# Nanobody swaps against a Bacillaceae amidase

The target was an N-acetylmuramoyl-L-alanine amidase from Bacillaceae, or possibly one domain of it. Its binding site combined two helical stretches, the loop and strand that follow the first of them, and a largely hydrophobic C-terminal tail.

Target sequence: MNYNTIIIEIHYSAASRGYKKGAFQLRGRKPEYVALQFWKQINKELSYRAELEKVIVEGDQDITQLVKELEIEEWNKSMNDNLPF

Starting nanobody (VHH): QVQLQESGGGLVQAGGSLRLSCAASEHYSLVRILGWFRQAPGKEREFVAAIIKYGGKTYYADSVKGRFTISRDNAKRTQYLQMSSLKPEDTAVYYCAAWVPSPGYDPYDLLAYWGQGTQVTVSS

Predicted structure:
């Protein structure tokens, strides 16, 4: 197996429920970082109108909360420079 | 798209307290920031308080720090402004606000939605 390839499945809600599934090489990165990048790509394609529902790695590892915590940390750090008030 | 309704305003004596509520009826899942502004007669609308929907970091205008507390209950799709030690200069129409991402390429480009306002009157 080359470079720890994993399957990531992301479930989301927007106008309706959907999901996307992809295969990713980790190359020393943590699964939650790779999953967060995949989610950001999906959400961008949906004009940021989607909400993350579930993140599953290798069909059975639920890392949803870990990915949400990373997203919140990123948002909070960046939002300090972008406050609308 | 986001519809907001304030409640809890009224007449109160100086030194008193009020709690304002603002319920969202649509599209709360998209909201990123919740807040309150106020407008006194003849003055510009001014910022009062804001809370980041996830994580809960709060921001306050200097004029209300230590006296007002913003919070939210995501399960009830509602934000609150607890006002204490009220002064006549707090008299204003209070507006709740919600910010959501604009459609587009920048998730930090936010649109604001406003409630219709609730009157708070603080008598001396």

Residues are numbered sequentially along each chain, without an antibody numbering scheme. All structures and binding effects here were computed rather than measured, so they may be mistaken.

At the start, the binder's CDR1 lay against target Arg49, Glu51 and Trp75, and CDR3 reached target Tyr48, Arg49, Trp75 and Met79. The target's last residue, Phe85, sat among binder Ile33, Phe37, Phe47, Ala50 and Tyr59. Each variant was made from the running best and compared with it.

## The target's tail and the binder's loops

The first variant, I33L+Y59D, improved predicted binding. In CDR1, Ile33 had touched target Met79, Pro84 and Phe85, and leucine exchanged Met79 for Leu83. In CDR2, Asp59 kept the tyrosine's contact with target Leu83 but lost Phe85 and a hydrogen bond to Asn80. The whole pose shifted, with binder His27 gaining a hydrogen bond to target Glu51, so the benefit may have come from reseating the nanobody. This became the running best.

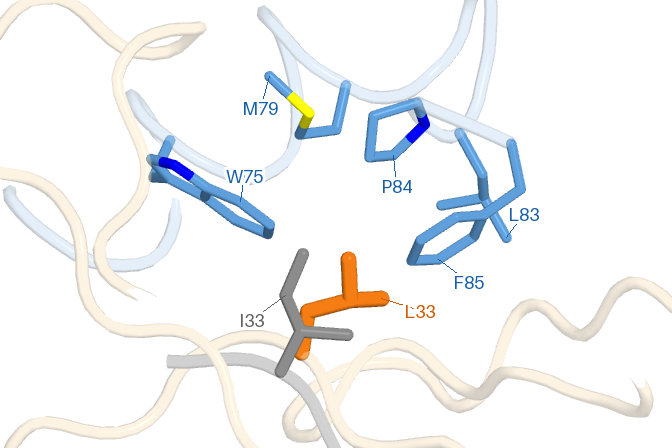
I33L beside target Leu83, Pro84 and Phe85, with the old side chain gray, the new one orange and target residues blue. Only one of the repeated predictions is pictured each time, with dashes for its possible hydrogen bonds; a bond that most other predictions lack is treated as absent in the text.

G55S+G104L sharply reduced predicted binding. The variant could not be placed reliably on the target. Gly55 in CDR2 had made no lasting contact, and Gly104 in CDR3 had only grazed target Lys44. Glycine allows backbone turns that other residues resist, so either swap may have distorted a loop.

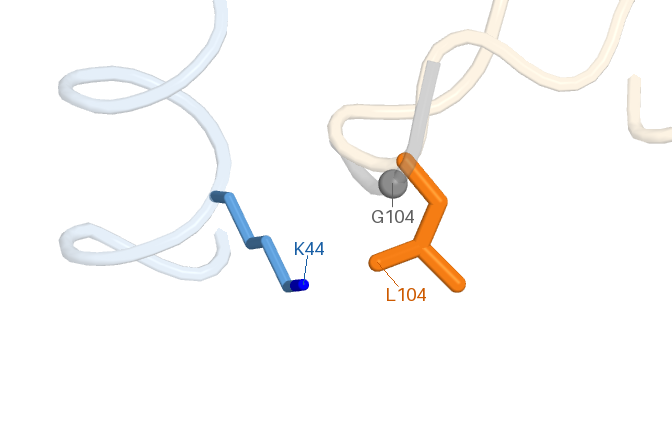
G104L near target Lys44.

With H27Y+P107L, predicted binding fell steeply, and no dependable complex emerged. Binder His27 had hydrogen-bonded to target Glu51, while CDR3's Pro107 had rested on target Ser78 and bonded to Trp75 through its backbone. A longer ring in CDR1 or a looser CDR3 could have disturbed those contacts.

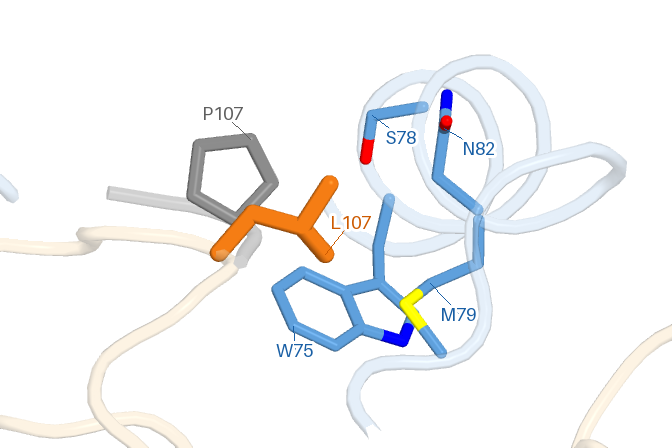
P107L beside target Trp75, Ser78 and Met79.

## CDR3 along the target's helices

P101N+Y105E reduced predicted binding. Binder Asn101 still touched target Trp75, as the proline had. Binder Tyr105, however, had lain against target Lys40, Asn43, Arg49 and Glu71, hydrogen-bonding to the last two, and glutamate held none of them. Despite the nearby positive charges, this patch seemed to suit a broad ring better than an acid, which target Glu71 might also repel.

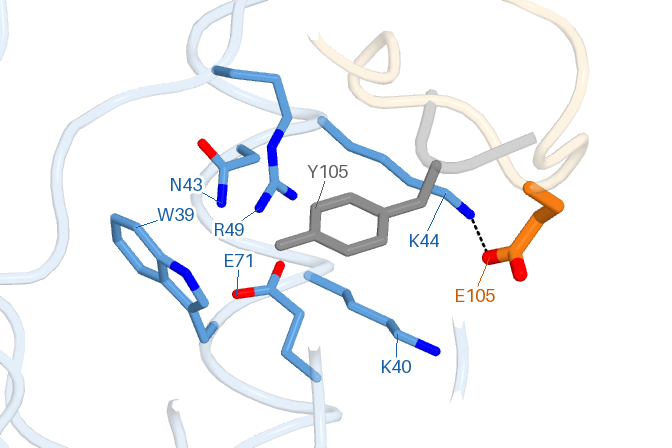
Y105E among target Lys40, Asn43, Arg49 and Glu71.

Predicted binding dropped heavily with P107V+L110Y, which left the binder's position uncertain. Binder Pro107 and Leu110 had both met the helix carrying target Trp75. Tyrosine may have been too bulky beside that tryptophan, or valine may have changed the loop's shape.

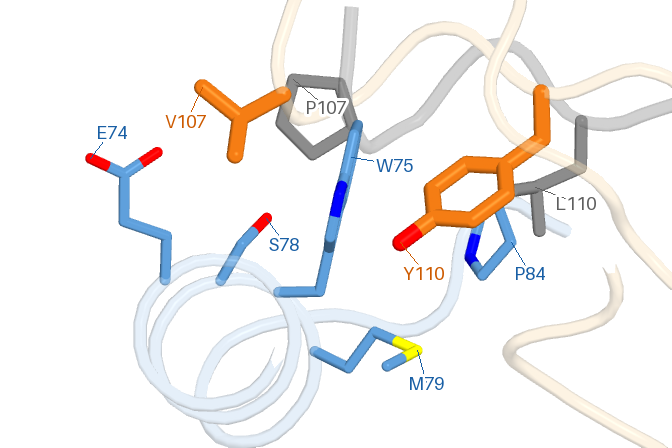
L110Y and P107V near target Trp75, Ser78 and Met79.

For P107V+Y108R, predicted binding was essentially unchanged, and the running best stayed. Binder Val107 lost the backbone bond to target Trp75 but touched Ser78, Met79 and Asn82. Binder Arg108 gave up the tyrosine's contact with target Met79 and its bond to the Ser78 backbone. Gains and losses may have balanced. Valine's acceptability here cast suspicion on L110Y in the previous variant.

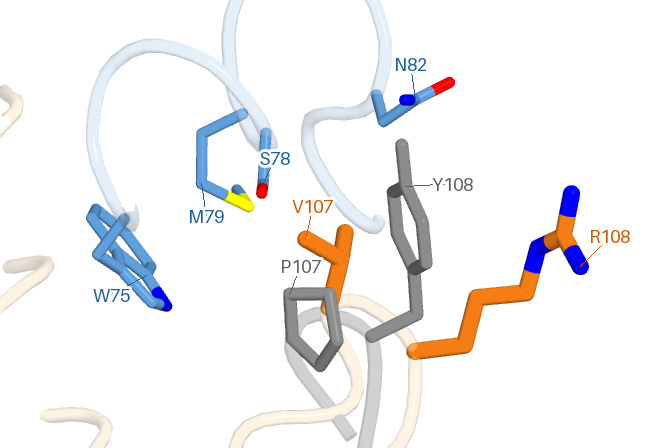
P107V and Y108R beside target Trp75, Ser78, Met79 and Asn82.

D59I+V100E caused a large reduction in predicted binding, with no convincing placement. Binder Asp59 had touched target Leu83, and CDR3's Val100 had leaned on target Arg49. Isoleucine near leucine and glutamate near arginine both sound compatible, and the earlier contacts did not explain the loss.

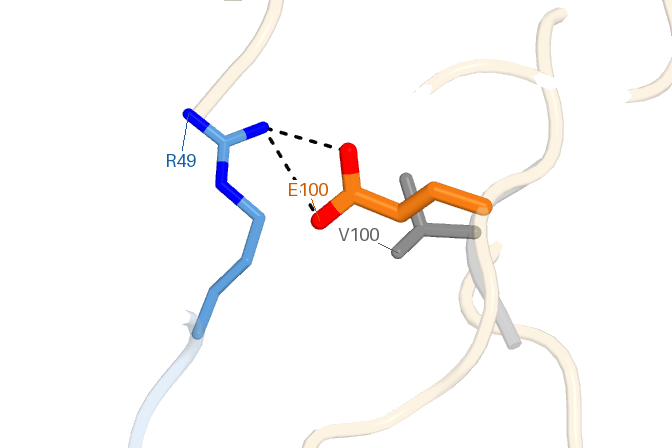
V100E near target Arg49.

T58P+Y105L also left predicted binding much reduced and the pose unresolved. Thr58 in CDR2 had only brushed target Leu83, but proline there could have disrupted the binder's strand. At binder position 105, leucine removed both the ring and the hydroxyl that had engaged target Arg49 and Glu71.

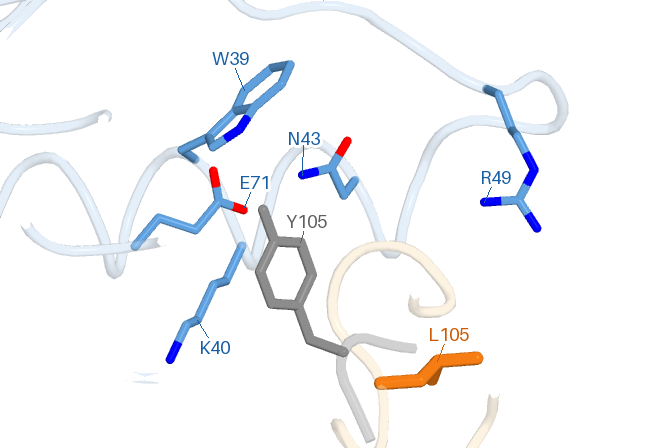
Y105L among target Lys40, Asn43, Arg49 and Glu71.

## CDR2 and the middle of CDR3

A50I+Y105F improved predicted binding and became the running best. CDR2's Ala50 had reached only target Phe85, whereas isoleucine also met Leu83 and Pro84, plausibly filling space against the hydrophobic tail. Binder Phe105 kept the tyrosine's contacts with target Lys40, Asn43, Arg49 and Glu71 without its hydrogen bonds. The hydroxyl thus appeared dispensable, although the gain could not be assigned to either swap alone.

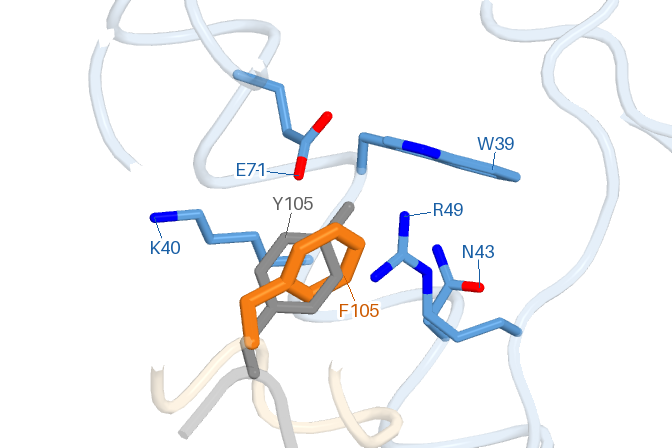
Y105F among target Lys40, Asn43, Arg49 and Glu71.

S102P+F105Y greatly reduced predicted binding, and the modelled complex became unreliable. CDR3's Ser102 had made only glancing contact with target Arg49. Since tyrosine had already been accommodated at binder position 105, the likelier cause was the proline, which restricts the backbone and removes its hydrogen-bond donor.

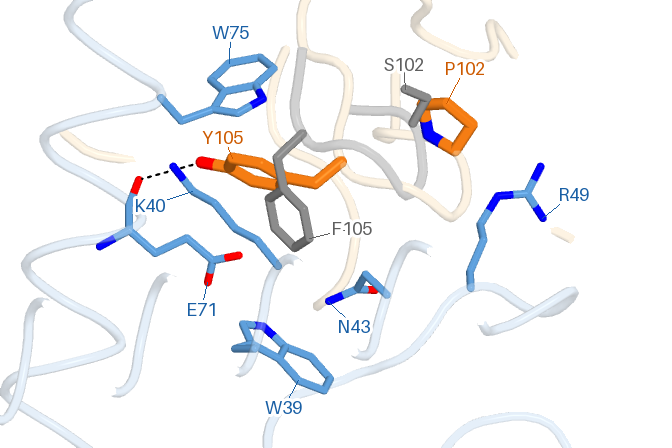
F105Y and S102P near target Asn43, Arg49, Glu71 and Trp75.

After K57Y+F105L, predicted binding was far lower, with no trustworthy pose. CDR2's Lys57 had hydrogen-bonded to the backbone of target Asn80 and lain along Leu83, a reach that a rigid tyrosine might not reproduce. Binder position 105 again lost the ring that had spanned target Lys40 to Glu71.

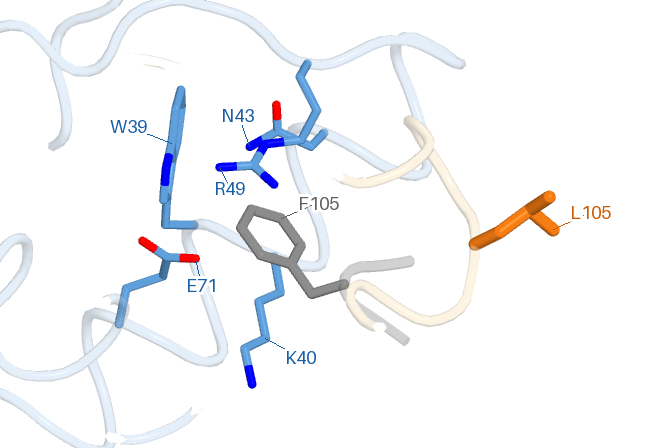
F105L laid onto the earlier design's pose, with target Lys40, Asn43, Arg49 and Glu71.

## Around the target's Arg49

R32S+S102T reduced predicted binding severely, leaving no credible binding arrangement. Although close to the like charge of target Arg49, CDR1's Arg32 had formed a salt bridge with Glu71 and rested against Trp75. Serine is too short and uncharged to do the same. Threonine's extra branch at binder position 102 may also have constrained CDR3.

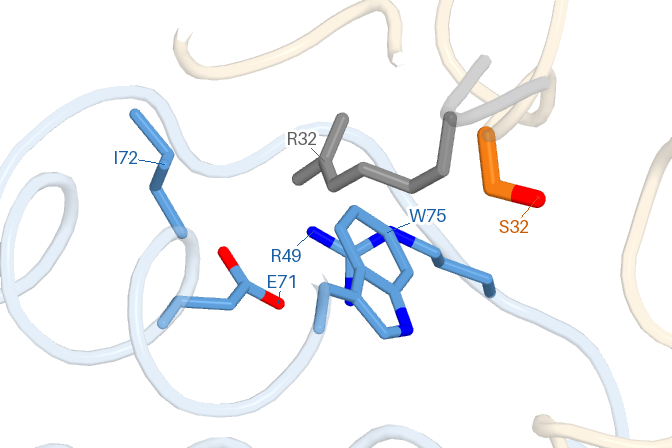
R32S near target Arg49, Glu71 and Trp75.

P101D+Y108W brought a large fall in predicted binding. Binder Pro101 had touched target Trp75 and bonded to Arg49 through its backbone. Aspartate touched Arg49 and hydrogen-bonded to Trp75, but lost that backbone bond and put a negative charge near target Glu71. Binder Trp108 kept target Met79 and added Asn82. Charge repulsion may have contributed, and the earlier asparagine variant also fitted a preference for proline at 101.

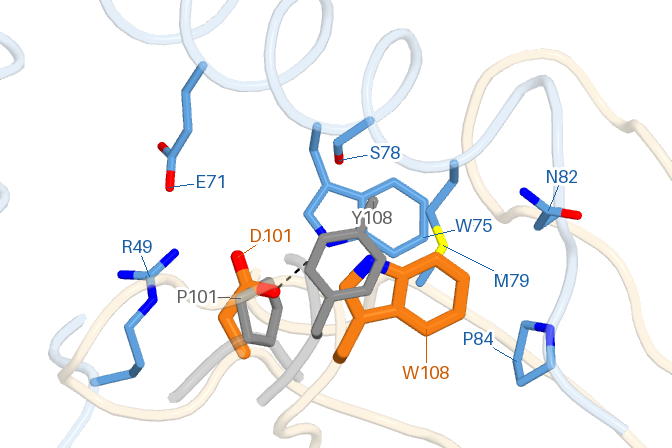
P101D and Y108W with target Arg49, Glu71, Trp75, Met79 and Asn82.

Predicted binding was strongly reduced by L30E+P103L, and the binder found no well-defined position. CDR1's Leu30 had lain against target Arg49 and Glu51, so glutamate risked placing one acid beside another. CDR3's Pro103 had met target Asn43, Ser47 and Tyr48, a surface that leucine may have fitted poorly.

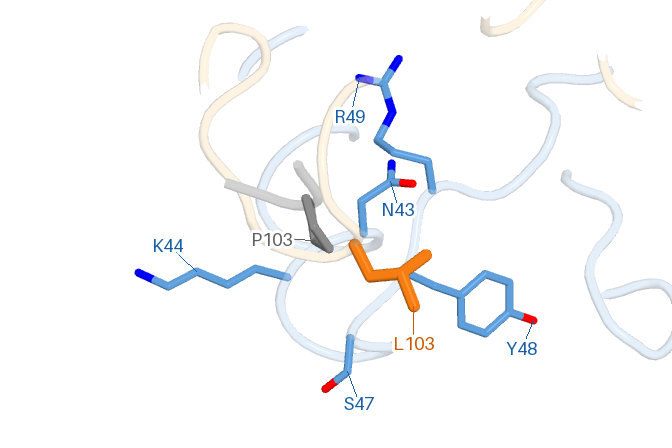
P103L laid onto the earlier design's pose, with target Asn43, Ser47, Tyr48 and Arg49.

P103F+L111K improved predicted binding, giving a new running best. Binder Phe103 kept the proline's contacts with target Asn43, Ser47 and Tyr48 and extended to Arg49, whose flat charged group can pair well with an aromatic face. Neither leucine nor lysine at CDR3 position 111 held a stable target contact. The new ring was therefore the more visible explanation, though lysine could have helped indirectly.

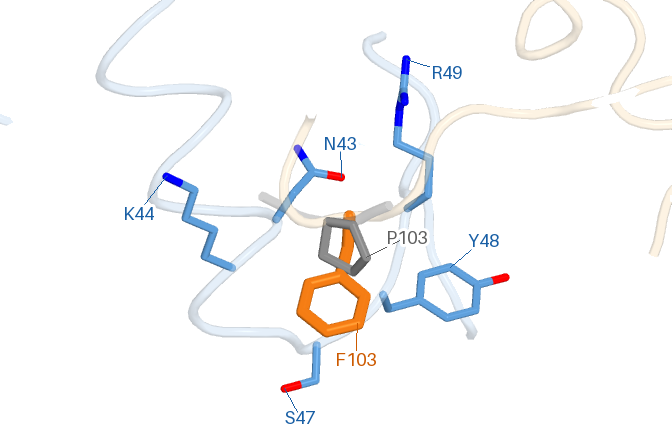
P103F beside target Asn43, Ser47, Tyr48 and Arg49.

## The CDR3 tip and CDR1

With F105L+P107L, predicted binding was greatly reduced. Binder Leu105 kept target Lys40 and Glu71 but exchanged Asn43 and Arg49 for Leu36 and Trp75. Binder Leu107 spread over target Trp75, Ser78, Met79 and Asn82 while losing the backbone bond to Trp75, and binder Phe103 left target Asn43. The new hydrophobic contacts apparently did not make up for the altered fit of CDR3.

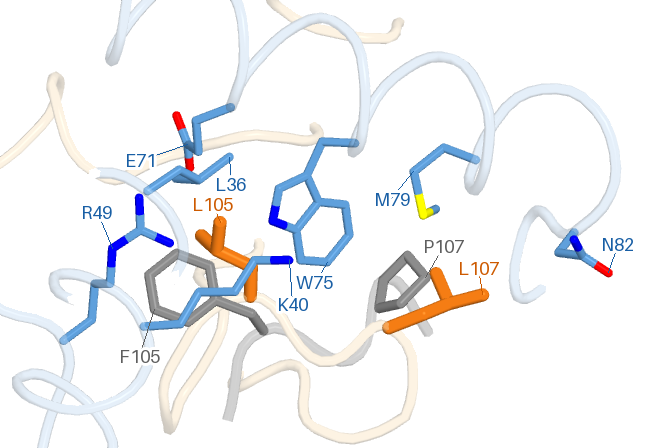
F105L and P107L with target Leu36, Lys40, Glu71, Trp75 and Met79.

F103L+G104I reduced predicted binding. Binder Leu103 retained none of the ring's contacts with target Asn43, Ser47, Tyr48 and Arg49. Binder Ile104 reached target Lys40 and Arg49, where glycine had only skimmed Lys44, but neighboring Phe105 lost target Asn43, Arg49 and Glu71. Added bulk at 104 may have displaced the loop tip.

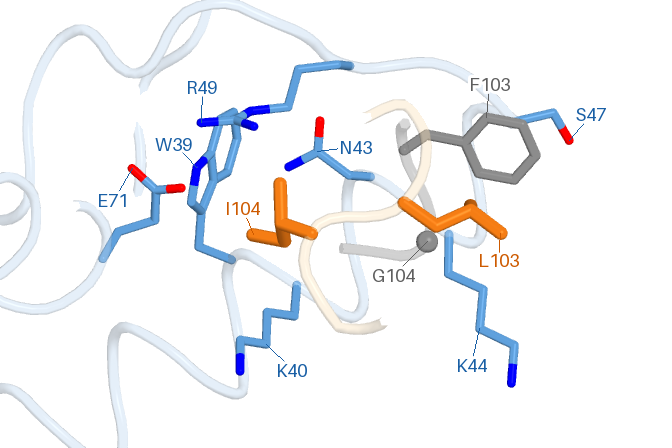
F103L and G104I near target Lys40, Asn43, Ser47 and Arg49.

S29L+R32H cut predicted binding drastically, and no reliable complex was obtained. CDR1's Ser29 had hydrogen-bonded to target Glu51, which a leucine side chain cannot do. Histidine, shorter than arginine and mostly neutral, was unlikely to maintain binder Arg32's salt bridge to target Glu71.

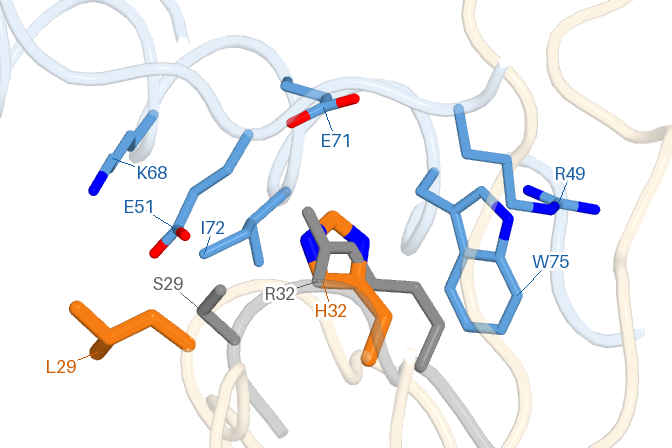
R32H and S29L near target Arg49, Glu51, Glu71 and Trp75.

## The whole interface

The best design overall carried I33L+A50I+Y59D+P103F+Y105F+L111K. Its predicted binding was greatly improved over the start, although the modelled interface was only moderately certain.

Final sequence: QVQLQESGGGLVQAGGSLRLSCAASEHYSLVRLLGWFRQAPGKEREFVAIIIKYGGKTDYADSVKGRFTISRDNAKRTQYLQMSSLKPEDTAVYYCAAWVPSFGFDPYDLKAYWGQGTQVTVSS

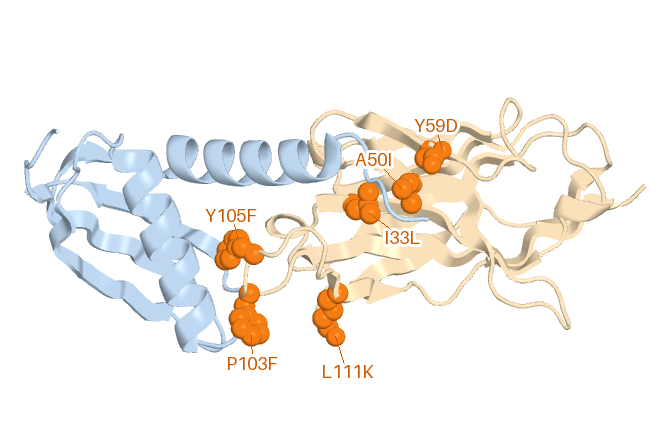
The final complex, with the target pale blue, the binder pale orange and side chains that differ from the start as orange spheres.

Because every variant paired its swaps, preferences at single positions remained inferences. The predictions favored aromatic rings at binder positions 103 and 105, covering the target surface from Lys40 through Arg49 and across to Glu71. For the target's Leu83, Pro84 and Phe85, they favored a hydrophobic cradle of binder Leu33, Ile50, Phe37, Phe47 and Trp99. Target Trp75 was flanked by binder Pro101, Pro107 and Leu110, with valine tolerated at 107 in one pairing.

Among polar contacts, the predictions favored keeping binder Arg32 against target Glu71, binder His27 and Ser29 against target Glu51, and binder Lys57 against target Asn80 and Asp81. They disfavored variants with leucine at binder position 103, 105 or 107, acids at 30, 100, 101 or 105, and replacements for the small Ser102 and Gly104 in CDR3.